Researcher: The target is a cold-shock protein from Alphaproteobacteria.

Target sequence: MSSKGAVKWFNSQKGYGFIQPDDGGKDVFVHISAVERAGLSGLADGQKIAYELVTERGKTSAANLELL

Starting nanobody, numbered sequentially along the chain: QVQLVETGGGLVQTGGSLRLSCKASGRALSIVATGWFRQAPGKERDFVAKINWFDGSITYADSVKGRFTISRDNASNMVYLLMNNLKPEDTAVYYCAASLGYSDDLYLEEYYDYWGQGTQVTVSS

Predicted starting complex, target first:
């Protein structure tokens, strides 16, 4: 089940950013590795995006990104 | 590919102050949070303080609140731990650590990806 939101901000030099969920939940961390895996070089503020929440080593992030 | 180096440790009398520094190099811009931990002889490594780089939010262990201050300098990739009103129980090796990912539980050492080698702080009575 994928989630939807809008990119709050993404900083390519830092290599991470946050997504604002459509359902109003907590902002979701997104790492540049997930962006690169989706074939993207970065994310623009406000970009509508679908994602999945994944948890690795106790850290949750957005993965399987698809621009909408 | 982050390297962390602590400096500023030493011997100080009870009631004294020290400022520890943590210099990050390599991919330091990728750091999401920097934390300080300490390990007294024969004890497990305990959380002291952390700062999130993205919003500047800070968390302290209860045992150091009001006495220790964590701060950062974005331009130099430095994180500082100012330790005031030191007590003998503050004697430990102090480590800085960095996480490249986010968790609400960044007071737990297993969530940190990179560690310095530590700096000794000894508080004499």
């Amino acid at each position: 089940m994928s989630s939807k939101g809008a990119v709050k901000w993404f900083n390519s030099q830092k290599g991470y950013g946050f997504i604002q969920p459509d359902d109003g939940g907590k902002d979701v961390f997104v790492h540049i590795s997930a962006v690169e895996r989706a074939g993207l070089s970065g994310l623009a503020d406000g970009q509508k995006i679908a994602y999945e929440l994944v948890t690795e080593r106790g850290k949750t992030s957005a993965a399987n990104l698809e621009l909408l | 590919q982050v390297q962390l180096v602590e400096t500023g440790g030493g011997l100080v009398q009870t009631g004294g102050s020290l400022r520890l520094s943590c210099k990050a190099s390599g991919r330091a811009l990728s750091i999401v949070a920097t934390g300080w931990f300490r390990q007294a002889p024969g004890k497990e490594r305990d959380f002291v303080a952390k700062i999130n780089w993205f919003d500047g939010s800070i968390t302290y262990a209860d045992s150091v609140k009001g006495r220790f201050t964590i701060s950062r300098d974005n331009a130099s990739n430095m994180v500082y731990l100012l330790m005031n009103n030191l007590k003998p129980e503050d004697t430990a090796v102090y480590y800085c650590a960095a996480s490249l990912g986010y968790s609400d539980d960044l007071y737990l050492e297993e969530y940190y990806d990179y560690w310095g080698q530590g700096t000794q702080v000894t508080v004499s009575s």

Modeller: Every structure and binding outcome here comes from computation rather than experiment.

Researcher: What does L29F do, in the nanobody's CDR1?

Modeller: It is predicted to diminish binding, so the starting design remains the incumbent. Leucine only brushes the target's Q13, K14 and Y16, while phenylalanine rests against K14. The rigid ring may be awkward beside this polar loop, though the contacts show no clear penalty.

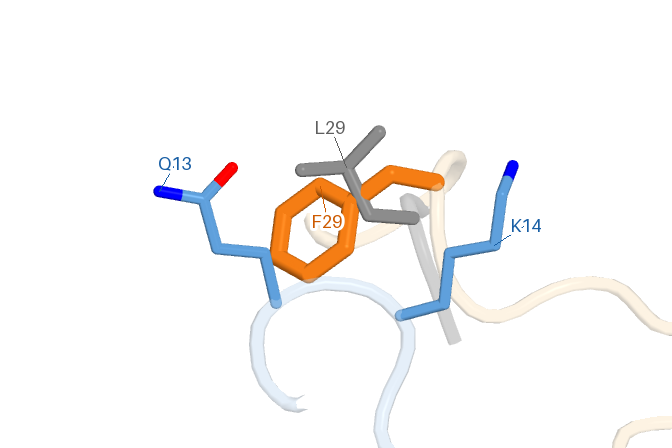
L29F beside target Q13 and K14, with the old side chain gray, the new one orange and target residues blue. The close-ups each come from a single predicted structure, whose polar contacts are dashed; the text goes by what most predictions agree on, which may be fewer bonds.

Researcher: And L29Q at the same position?

Modeller: Predicted binding is essentially unchanged, and leucine stays. Glutamine grazes the same three target residues. This peripheral position seems to accept a flexible side chain, polar or not, more readily than a ring.

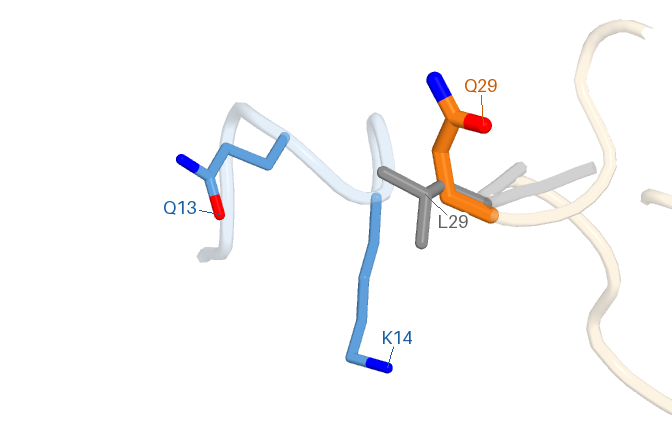
L29Q with target Q13 and K14.

Researcher: What about Y111L in CDR3?

Modeller: That is a predicted gain, and the mutant becomes the incumbent. Tyrosine lies against the target's R57 and G58. Leucine gives up R57 but keeps the G58 contact and the backbone hydrogen bond to target K59. A smaller hydrophobic group may sit more comfortably against this loop, where glycine leaves the main chain exposed.

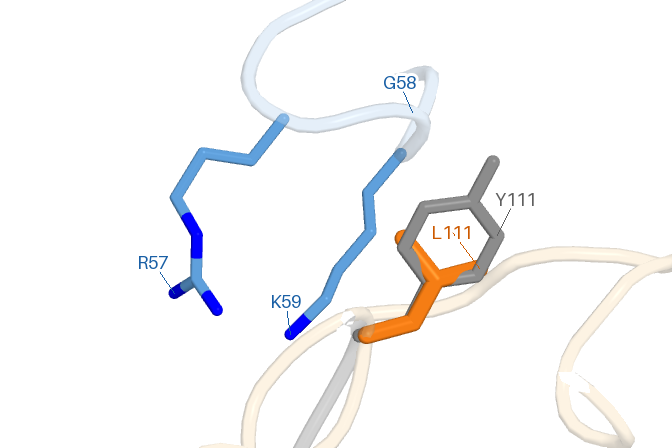
Y111L with target R57, G58 and K59.

Researcher: With L111 in place, how does F54I in CDR2 fare?

Modeller: Predicted binding is far weaker, so F54 stays. Phenylalanine nestles against the target's W9, Y16 and F18, an aromatic patch on its strands. With isoleucine, no reliable bound arrangement emerges. A short, branched side chain probably cannot cover that patch as a flat ring does.

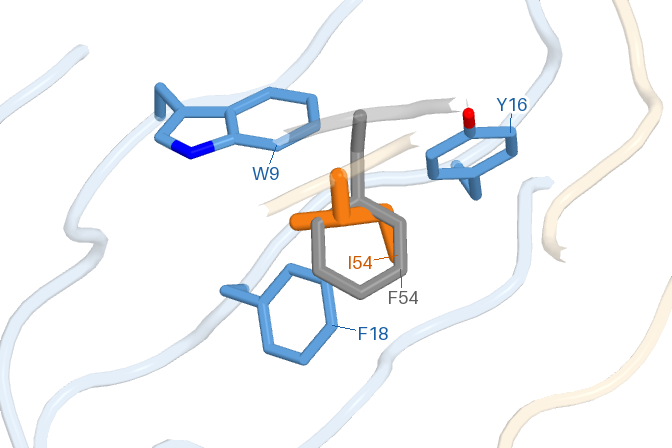
F54I with target W9, Y16 and F18.

Researcher: What happens with I31N in CDR1?

Modeller: It is computed to be strongly unfavorable and is dropped. Both isoleucine and asparagine only skim target Y16, so the contacts don't explain the result. Perhaps a hydrophobic side chain here supports the shape of CDR1.

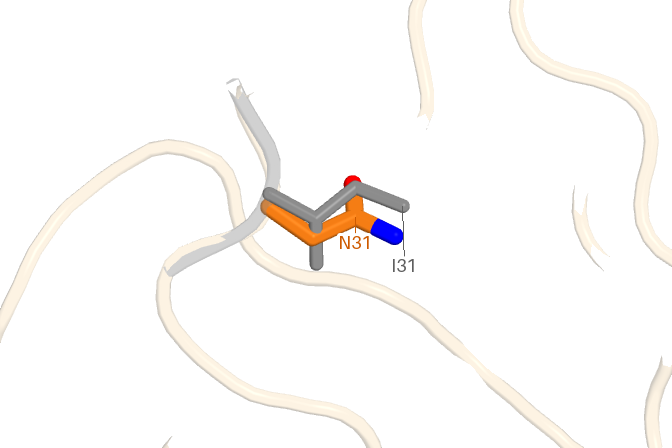
I31N, with no target residue near enough to be drawn.

Researcher: And Y102E in CDR3?

Modeller: A large predicted loss, which leaves the incumbent as it is. Tyrosine leans on target F29, whereas the glutamate mutant has no dependable placement on the target. Replacing the ring with a charge probably sacrifices nonpolar contact and puts a carboxylate, which prefers water, against an aromatic surface.

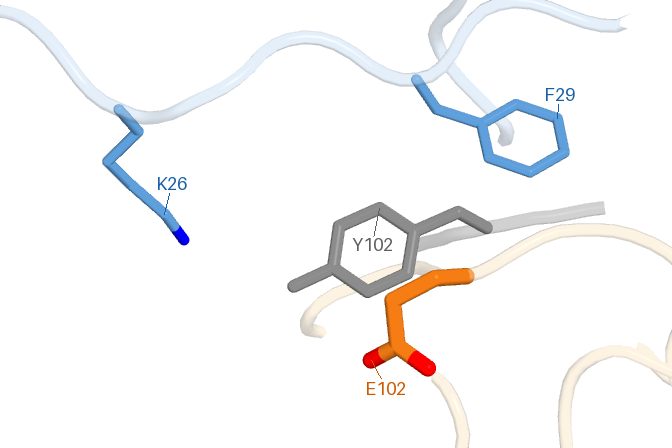
Y102E, laid onto the earlier design's pose, with target K26 and F29.

Researcher: What comes of D113H, further along CDR3?

Modeller: It is predicted to diminish binding sharply, and aspartate is retained. D113 forms salt bridges with the target's R57 and K59. Histidine has no negative charge to offer them, which plausibly explains why the mutant's binding mode is left uncertain.

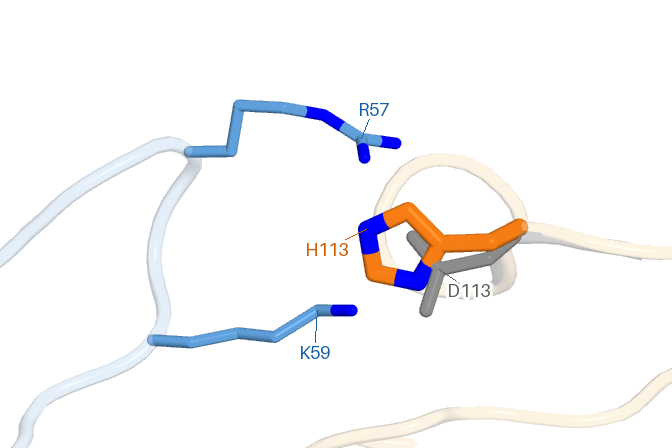
D113H, laid onto the earlier design's pose, with target R57 and K59.

Researcher: Back at position 102, what does Y102W do?

Modeller: Predicted binding is stronger, so the incumbent now carries Y111L/Y102W. Tyrosine contacts target F29, and tryptophan reaches both F29 and F18. Its larger double ring appears to cover more of the aromatic face that the nanobody's F54 also touches.

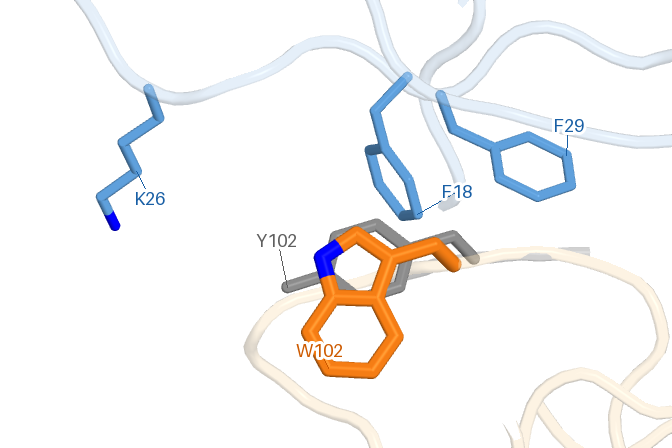
Y102W with target F18, K26 and F29.

Researcher: How about Y112R in CDR3?

Modeller: The mutation is computed to be very unfavorable and is not kept. Tyrosine has only a glancing contact with target R57, yet with arginine the complex cannot be placed with confidence. Added positive charge near the target's R57 and K59 could be repulsive, or the tyrosine may brace CDR3 itself.

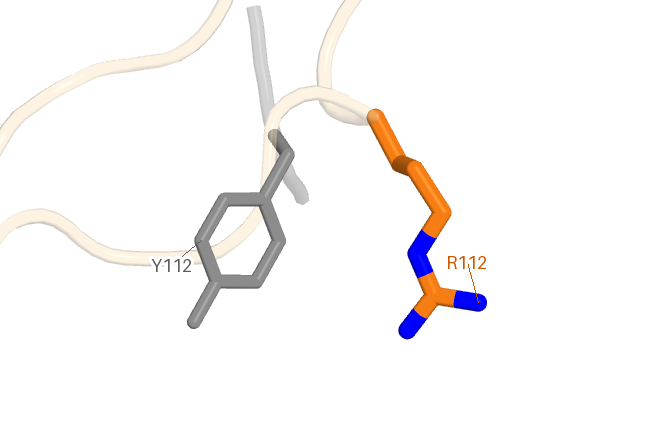
Y112R, with no target residue close enough to appear.

Researcher: What does V32L do in CDR1?

Modeller: Predicted binding is much weaker, so valine stays. Both side chains touch the target's Y16 and F29. In the mutant, however, the nanobody's I31 loses a backbone hydrogen bond to target Y16, and its W102 loses contact with target F18. The extra carbon seems to push neighboring parts of the interface out of position.

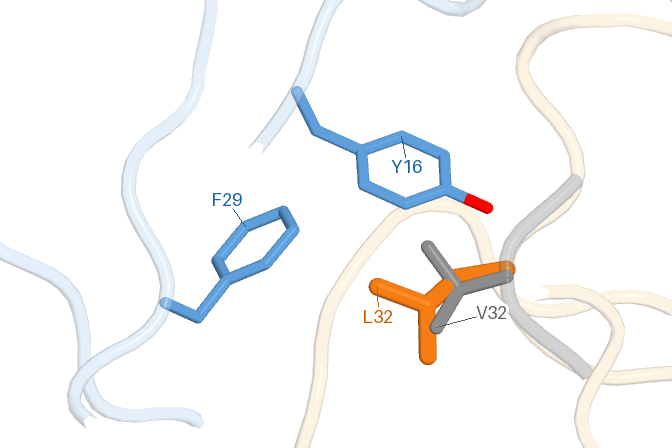
V32L with target Y16 and F29.

Researcher: And L100M in CDR3?

Modeller: It is predicted to boost binding and joins L111 and W102 in the incumbent. Leucine just brushes target F29, while methionine lightly touches F29, H31 and K59. Its flexible, unbranched chain may fit the space better, but such faint contacts don't establish the cause.

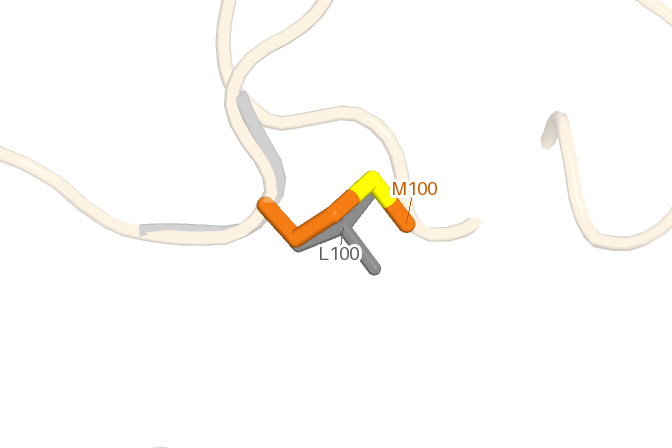
L100M, with no target residue within drawing range.

Researcher: Returning to CDR2, what about F54Y?

Modeller: That gives a predicted loss, and phenylalanine remains. Tyrosine still meets the target's W9, Y16 and F18, but other contacts shift. The nanobody's W102 gains a backbone hydrogen bond with target T60, and its S103 gains a hydrogen bond to the target's G58 backbone and contact with K59. Nanobody D104 no longer lies snugly against target K26, while framework R72 moves away from the like charge of target K14. Several of these changes look helpful, so the cost may lie in fitting a hydroxyl into the aromatic patch.

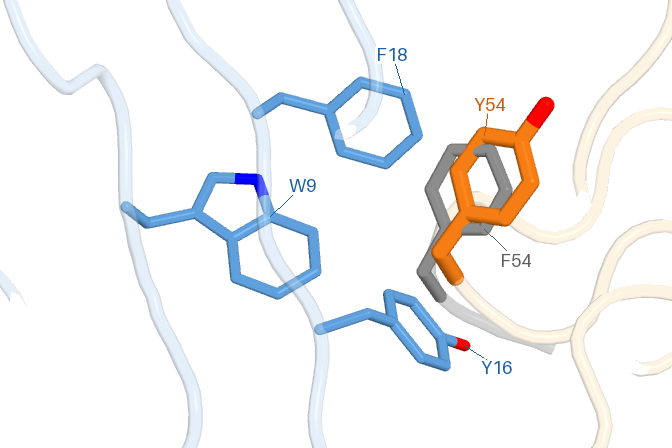
F54Y with target W9, Y16 and F18.

Researcher: How does I31M compare in CDR1?

Modeller: Predicted binding is about the same, and the incumbent keeps isoleucine. Either residue makes the backbone hydrogen bond to target Y16. Nanobody R72 again ends up farther from target K14, without evident benefit. Taken with asparagine, this suggests that hydrophobic character matters more here than exact shape.

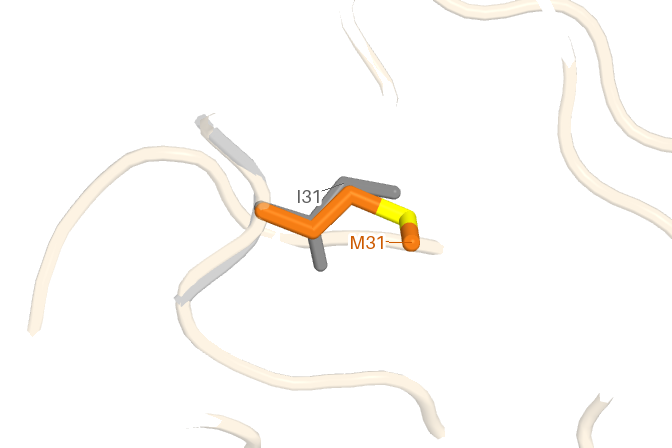
I31M, with no target residue near enough to be shown.

Researcher: What if W102Y restores the original CDR3 residue?

Modeller: The reversion is computed to be unfavorable, so tryptophan stays. Tyrosine holds on to target F29 but loses F18. Nanobody S103 gains a hydrogen bond to the target's G58 backbone, and R72 leaves the vicinity of target K14, but these apparently don't compensate. Tryptophan's predicted advantage therefore holds with M100 present too.

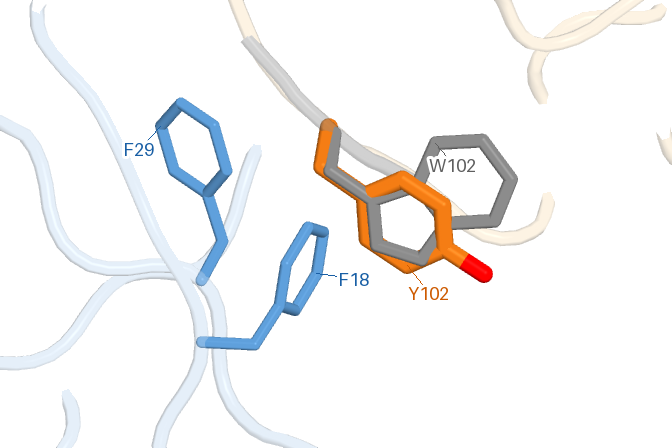
W102Y with target F18 and F29.

Researcher: And W53F in CDR2?

Modeller: Predicted binding is weaker, and W53 is retained. Tryptophan grazes the target's K14 and Y16, phenylalanine only Y16, while nanobody S103 gains contact with target K59. These small changes don't clearly account for the result. The larger ring might help position the adjacent F54.

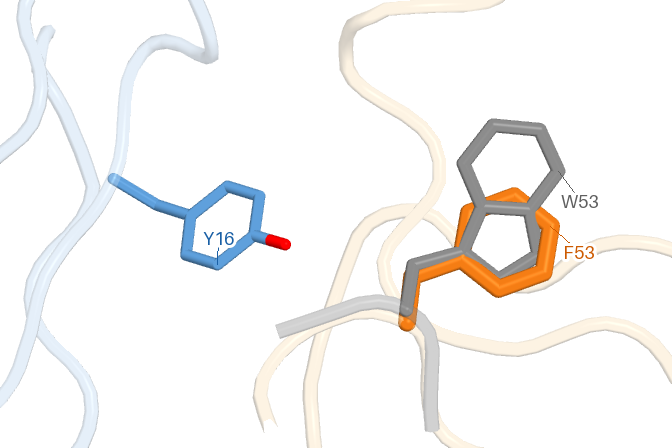
W53F with target Y16.

Researcher: What does S99G do in CDR3?

Modeller: It brings a large predicted loss and is discarded. Serine forms a hydrogen bond to target K59, whereas glycine makes no consistent contact with the target. Nanobody D104 also loses its close fit against target K26. Removing the side chain probably costs a polar anchor and may loosen the loop.

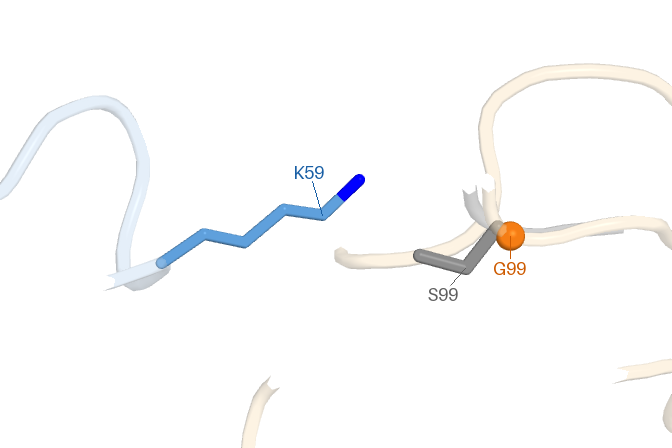
S99G with target K59.

Researcher: What about W102E in CDR3?

Modeller: It is predicted to diminish binding severely, so the incumbent stands. Tryptophan spans the target's F18 and F29, and with glutamate no trustworthy complex is obtained. As with Y102E, a charged side chain seems a poor substitute for a ring on this surface.

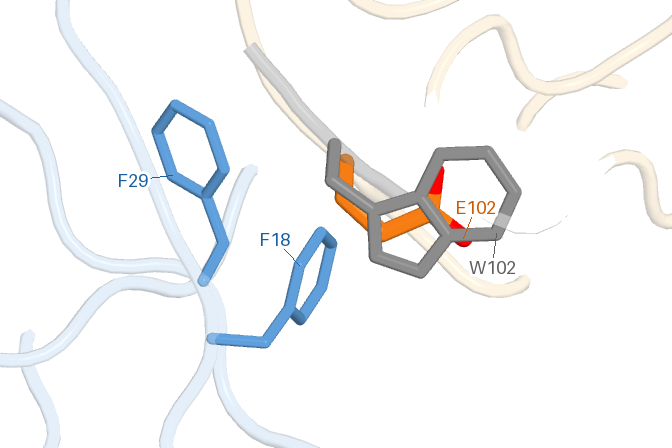
W102E with target F18 and F29.

Researcher: Which design comes out best overall?

Modeller: The one carrying L100M/Y102W/Y111L, all in CDR3. Its predicted binding is far stronger than the starting nanobody's, and its interface is modelled with confidence.

Final sequence: QVQLVETGGGLVQTGGSLRLSCKASGRALSIVATGWFRQAPGKERDFVAKINWFDGSITYADSVKGRFTISRDNASNMVYLLMNNLKPEDTAVYYCAASMGWSDDLYLEELYDYWGQGTQVTVSS

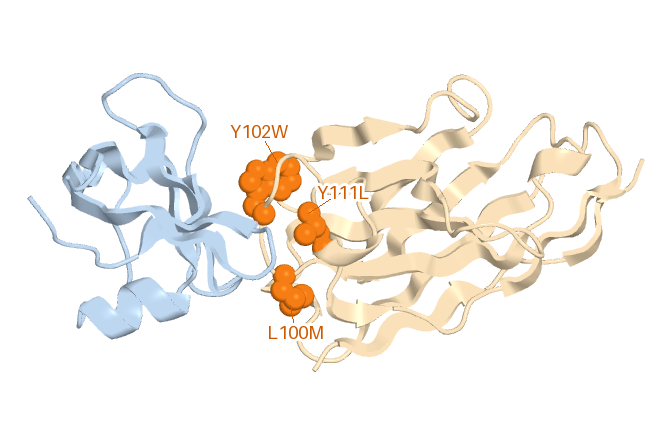
The whole final complex, with the target pale blue, the nanobody pale orange and the side chains that differ from the start as orange spheres.

Researcher: So what does this target want from a binder?

Modeller: The predictions favor close, nonpolar coverage of the target's aromatic face, formed by W9, Y16, F18 and F29. On the nanobody, that means phenylalanine at 54, tryptophan at 102 and a compact valine at 32.

Around that face, they favor polar partners for the target's lysines. The nanobody's S99 and D113 engage target K59 through a hydrogen bond and a salt bridge, and L111 bonds to it through the backbone while resting against G58. Nanobody D104 pairs with target K26, and S30 bonds to the backbone of target K14, though neither position is varied here.

Nanobody positions with little side-chain contact also count. The predictions prefer a hydrophobic residue at 31, tryptophan at 53, methionine at 100 and tyrosine at 112. They argue against extra bulk at 32, a phenyl ring at 29, losing the ring or adding a hydroxyl at 54, negative charge at 102, positive charge at 112, and removing the serine at 99 or the acid at 113.